Q: The target is an AA1-like domain-containing protein from Teratosphaeria destructans: MYTSLLTLTLALATSTPITALSIQSRSTTVAQGTQSCKAKDSGNAITYTVFIGSPFDGDFCHTIQHTINSELGLSKQDIKSGTGTIEWRDCDSHASGQNYKLLFEYQHNHGAEINKALHGLFPSINGFNCPHH

The starting binder is a nanobody, numbered sequentially along its chain: QVQLAETGGGLVQPGGARTLSCAASESLPFLIAEGWYRQAPGKPRELVAEIASVGKTVYGDSLKGRFTISRDNAANTVNLQMNNLAPEDTALYYCNAFALGKPGFKDYWGQGTQVTVSS

The two are predicted to dock like this:
């Protein structure tokens, strides 16, 4: 009597959570109004990978790039000439157009400026947390 | 097609103050920066002040402290407050915007407004 009840409950408990976790872990997506920022230090530069939970607009990619450079203290002339600017690698649609994916590099110790630029561009999104190295 | 319009120029006494304002004839897509430049007779055009769409400012080297750029979002204008004006500030002042055009990002310029500092 006791052993048959235990067998039935164990069978029901194992079927649901693994499938949901497996699907979610295959790609990086963020919910609307949220973000993630990862930084990889290659020794000479920091590579940032940023996901932004806002509907993608490819025409906004140039605004993001130039605003980051402006917040880094670069003038319009420096931005136009590419002098001392971020290495802009990618700005793509992600999560079926519900995310931006940004990929760029810059020198060390500028995470705070990057976070400030991103918050200014996406003011409804809090907690941009690109590491400061 | 987009026109920038400067207002607020004119004759001013030494030590005086003046505010210049700039408005666009229509919305500028993907605006990066707005600014004020000036050109005195016989001199090249020079930066006075620039404001990024996120609010950060840059000033010409010798103009910091007397001139202040700001954006009035309610009026949709970019303003230059000029204080303690001197004869060397006499120039044609140009509004500038850096925004998406066709085929790419470009500078938009106004026609300029004259500021003359004299006795």
């Amino acid at each position: 009597m006791y052993t048959s009840l235990l067998t039935l409950t164990l069978a029901l408990a194992t079927s649901t959570p693994i499938t949901a976790l497996s699907i979610q872990s295959r790609s990086t997506t963020v919910a609307q109004g949220t973000q993630s920022c990862k930084a990889k230090d290659s020794g000479n530069a920091i590579t940032y990978t940023v996901f932004i939970g806002s509907p993608f607009d490819g025409d906004f990619c140039h605004t993001i790039q130039h605003t980051i450079n402006s917040e880094l203290g670069l003038s319009k002339q420096d931005i136009k000439s590419g002098t001392g600017t971020i290495e802009w690698r990618d700005c793509d649609s992600h999560a079926s157009g519900q995310n931006y994916k940004l990929l760029f590099e810059y020198q060390h110790n500028h995470g705070a400026e990057i976070n400030k630029a991103l918050h200014g561009l996406f003011p409804s999104i809090n907690g941009f947390n690109c590491p400061h190295h | 097609q987009v026109q920038l319009a400067e207002t607020g120029g004119g004759l001013v006494q030494p030590g005086g103050a003046r505010t210049l304002s700039c408005a666009a004839s229509e919305s500028l897509p993907f605006l990066i920066a707005e600014g004020w430049y000036r050109q005195a007779p016989g001199k090249p055009r020079e930066l006075v002040a620039e404001i990024a769409s996120v609010g950060k400012t840059v000033y010409g080297d010798s103009l910091k402290g007397r001139f202040t750029i700001s954006r009035d979002n309610a009026a949709n204008t970019v303003n230059l407050q000029m204080n303690n004006l001197a004869p060397e500030d006499t120039a044609l002042y140009y509004c500038n915007a850096f925004a998406l055009g066709k085929p790419g990002f470009k500078d938009y310029w106004g026609q300029g407004t004259q500021v003359t500092v004299s006795s």

A: All structures and effects here are computed predictions of the interface, not measurements.

Q: Does F105L, in the binder's CDR3, strengthen its hold on the target?

A: No, predicted binding stays roughly where it was. Neither version settles into a reliable pose, so there are no contacts to compare. The starting design remains the parent sequence, the best so far, on which each trial builds.

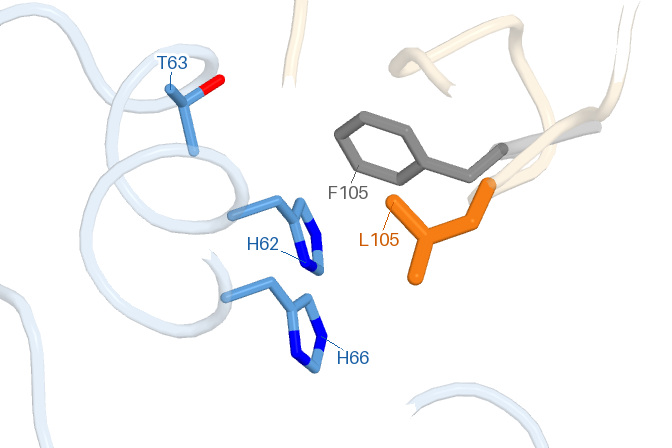
F105L near target H62, T63 and H66, with the old side chain gray, the new one orange and target residues blue. Here and below, any dashes link polar atoms that lie close in one sampled model; the description keeps to bonds found in a majority of the models.

Q: Assess whether D107N, also in CDR3, damages binding.

A: It does; predicted binding suffers. Asparagine keeps aspartate's size but removes its negative charge. That charge may matter, though both poses are too uncertain to tell. The parent sequence keeps D107.

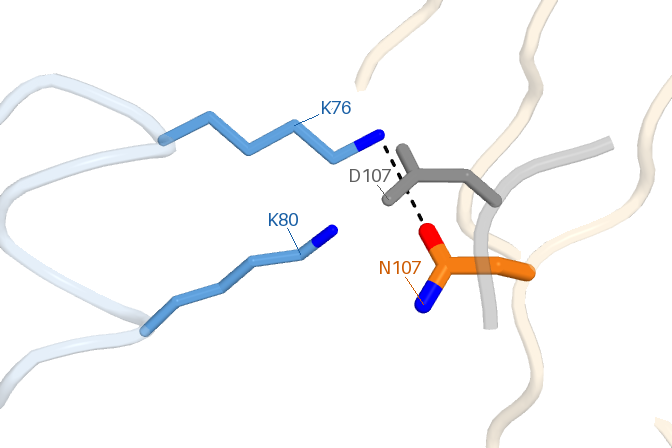
D107N with target K76 and K80.

Q: Describe the binding consequence of D107G.

A: Decline, as predicted. Glycine removes the side chain and makes the backbone more flexible. Both replacements lose the acid, hinting that it is useful, but no trustworthy pose shows why. D107 stays.

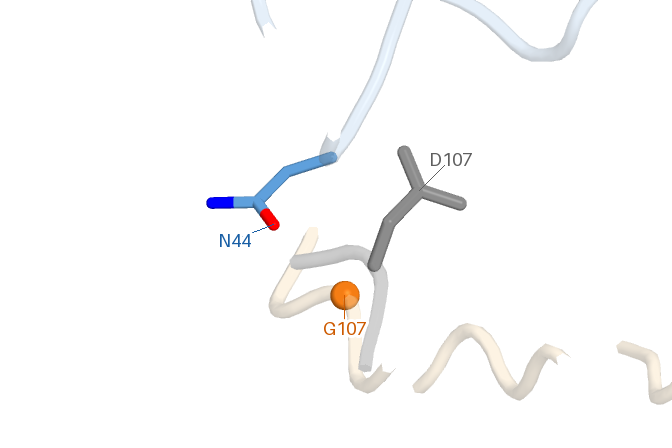
D107G with target N44, the old binder laid onto the new pose.

Q: If we introduced F105S, should we expect the binder to improve?

A: No, expect a decline. Leucine was tolerated where small, polar serine is not, suggesting a preference for hydrophobic bulk, although the docking remains unresolved. F105 is retained.

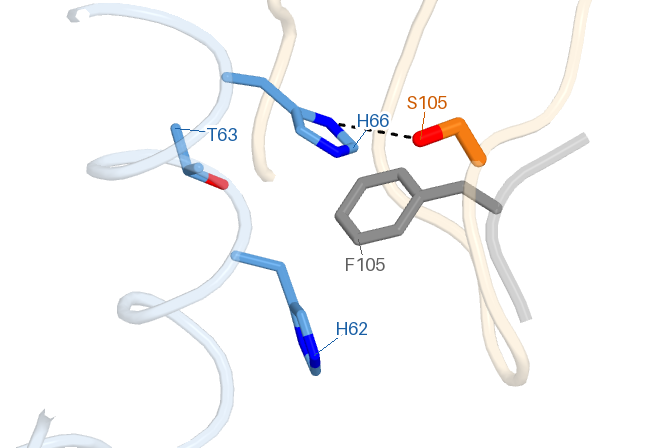
F105S with target H62, T63 and H66.

Q: Following I32H in CDR1, how does the binder compare with the parent sequence?

A: It is predicted to bind comparably. A polar ring replaces a branched hydrocarbon, yet the binder still finds no convincing placement. The substitution is not kept.

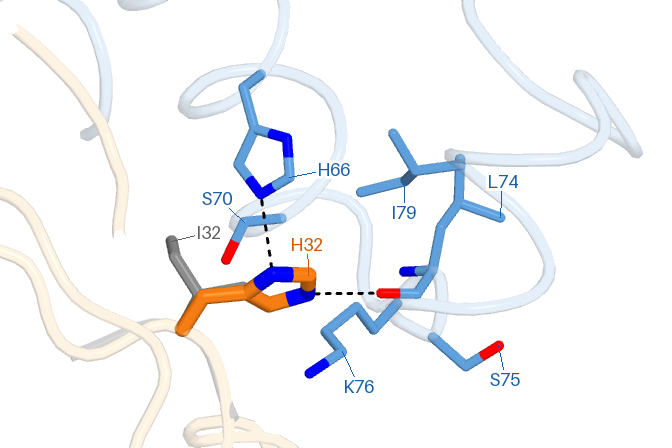
I32H with target H66, S70, L74, S75, K76 and I79, the old binder laid onto the new pose.

Q: Does F30N, in CDR1, strengthen the binder's hold?

A: Yes, it greatly strengthens predicted binding. With phenylalanine there was no dependable pose; now there is one, in which N30 hydrogen-bonds to T63 on a target helix. A small amide plausibly suits that hydroxyl-bearing spot better than a bulky ring. F30N joins the parent sequence.

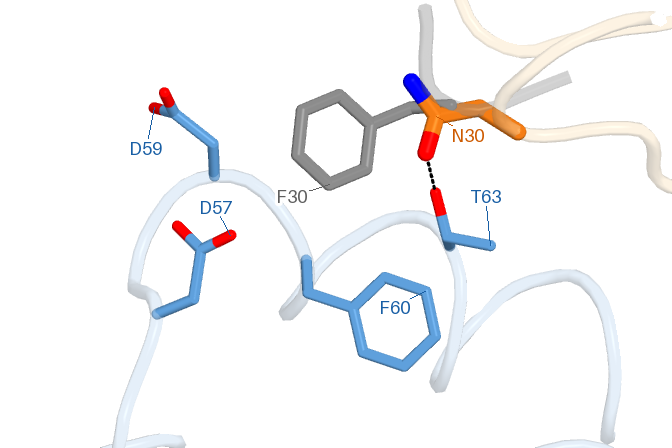
F30N with target D57, D59, F60 and T63.

Q: Assess whether S53Y, in CDR2, damages binding.

A: It doesn't; predicted binding improves. Serine only grazed target T67, whereas tyrosine lies against target L121, also in a helix. Covering that hydrophobic side chain with a ring probably outweighs the contact that binder V54 loses with T67. S53Y is carried forward.

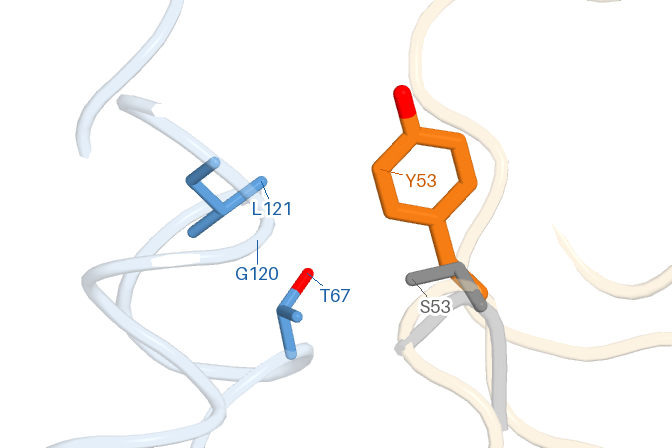
S53Y with target T67, G120 and L121.

Q: What does the neighboring substitution V54I do to binding?

A: Decline, and the predicted drop is large. Valine nestled against target E71, K116, A117 and G120. Isoleucine keeps the last two but trades the others for T67 and L121. Binder Y53 gains contact with target T63, while N30 loses its hydrogen bond there and binder E50 lets go of target S75 and K76. One extra carbon seems enough to disturb a close fit, so V54 stays.

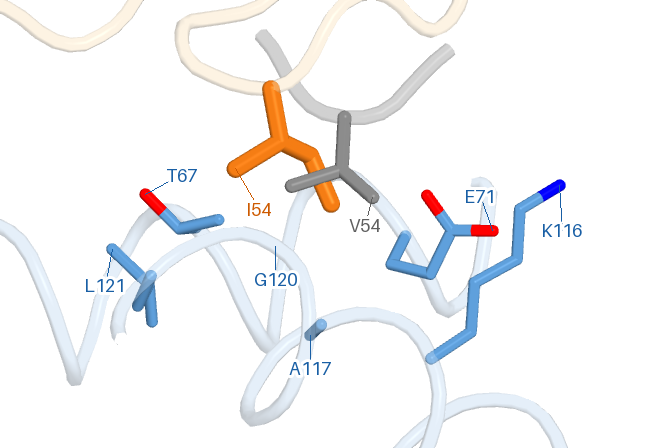
V54I with target T67, E71, K116, A117, G120 and L121.

Q: If we introduced F105L into the current parent sequence, should we expect improvement?

A: No, expect a steep decline. F105 now rests against target H66, I79 and K80, and with leucine the pose becomes unreliable. The broad ring probably spans these residues as leucine cannot. This substitution may have looked harmless earlier because there was no settled interface to lose. F105 remains.

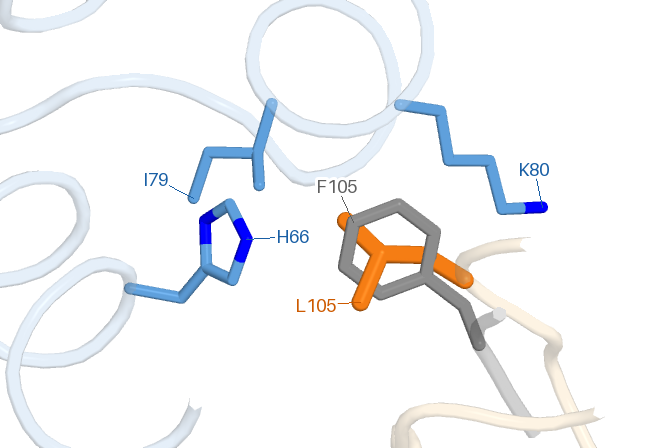
F105L with target H66, I79 and K80.

Q: Following Y53T, how does the binder compare with the parent sequence?

A: It is predicted to bind far worse. Tyrosine's contact with target L121 gives way to no clear pose at all. Shorter reach cannot be the whole explanation, since serine supported a pose here; threonine's branching near the backbone might contribute. Y53 is kept.

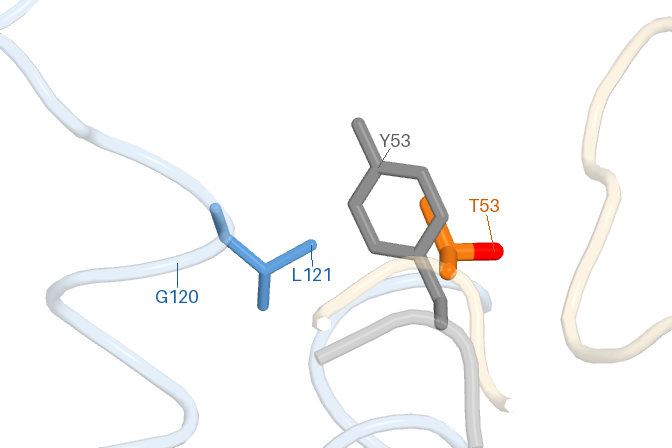
Y53T with target G120 and L121.

Q: Does A33I, in CDR1, strengthen the binder's hold?

A: Yes, predicted binding is much stronger. Alanine made no lasting contact, while isoleucine reaches target S70 and K76. It likely fills an empty space, and lysine's long hydrocarbon stem offers a packing surface despite its charged tip. A33I enters the parent sequence.

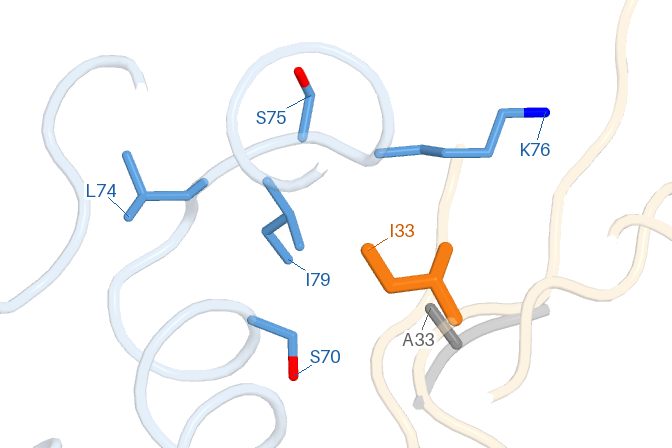
A33I with target S70, L74, S75, K76 and I79.

Q: Assess whether G101I, in CDR3, damages binding.

A: It does; modelled binding suffers. Neither residue touches the target consistently, so contacts don't explain this. The loop may need glycine's backbone freedom, and G101 stays.

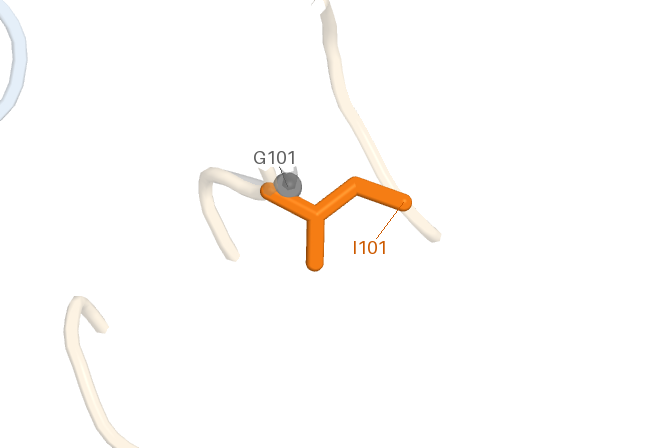
G101I, with no target residue close enough to be drawn.

Q: Sum up the binding consequence of A52S, in CDR2.

A: Decline, predicted to be severe. Alanine sat against target S70, which serine hardly reaches. Binder Y37 gains a hydrogen bond to target K76, and Y53 meets target F60 and T63. However, the binder's N30, I33 and E50 lose their contacts with T63, S70 and S75, respectively. The added hydroxyl seems to unsettle a snug junction, so A52 is retained.

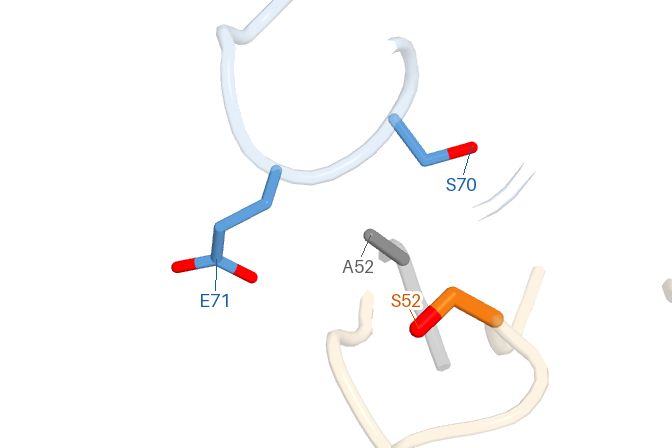
A52S with target S70 and E71.

Q: If we introduced F98D in CDR3, should we expect the binder to improve?

A: No, expect a large decline. Phenylalanine packed against target K76, I79 and K80; aspartate leaves no credible pose. An acid might seem suited to two lysines, but this spot apparently needs a ring covering their stems and the isoleucine. F98 stays.

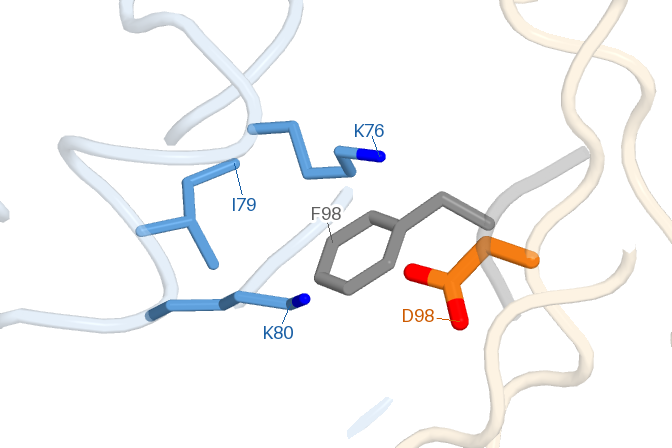
F98D with target K76, I79 and K80, the variant laid onto the earlier design's pose.

Q: Following F98I, how does the binder compare with the parent sequence?

A: It is predicted to bind much worse. The pose shifts, and residue 98 leaves target K76, I79 and K80 for H66. Binder N30 picks up target D59, and binder E34 gains a hydrogen bond to H66 and a salt bridge with K76. Meanwhile, I33 loses target S70 and K76, and E50 loses S75. Hydrophobicity alone appears insufficient without the flat ring, so F98 is kept.

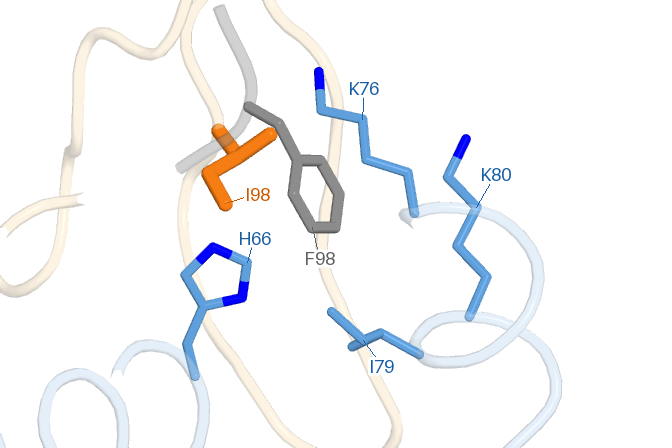
F98I with target H66, K76, I79 and K80.

Q: Which design is best overall?

A: The one carrying F30N, A33I and S53Y, with a confidently modelled interface and far better predicted binding than the start: QVQLAETGGGLVQPGGARTLSCAASESLPNLIIEGWYRQAPGKPRELVAEIAYVGKTVYGDSLKGRFTISRDNAANTVNLQMNNLAPEDTALYYCNAFALGKPGFKDYWGQGTQVTVSS

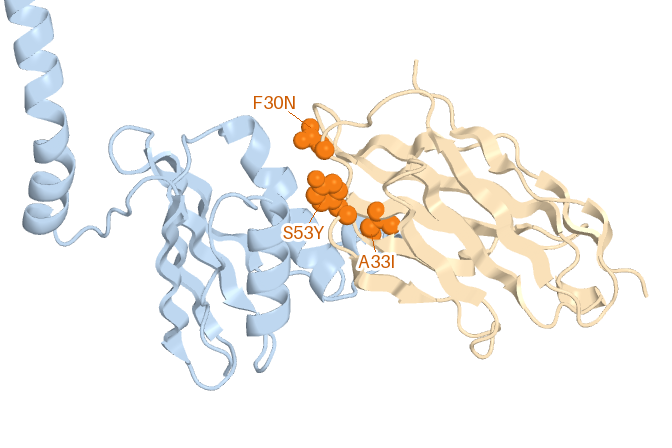
The final complex, target pale blue and binder pale orange, with side chains that differ from the start as orange spheres.

Q: What does this target want from a binder?

A: The predictions favor aromatic rings at binder positions 98 and 105, covering target I79 and K80 along with K76 and H66, respectively. They also favor a small hydrogen-bonding residue at 30 for target T63, a branched hydrophobe at 33 against S70 and K76, and tyrosine at 53 over L121.

Target K76 is a modelled hub: binder E50 hydrogen-bonds to its backbone, N96 also hydrogen-bonds to it, and D107 forms salt bridges with it and K80, which argues for keeping that acid. Binder I32 and L100 add packing around target T63, and K56 and V58 around G73, though the trials don't establish their importance.

The predictions argue against enlarging the closely fitted A52 or V54, replacing the interface rings with smaller side chains, or adding bulk at G101, where it reaches nothing.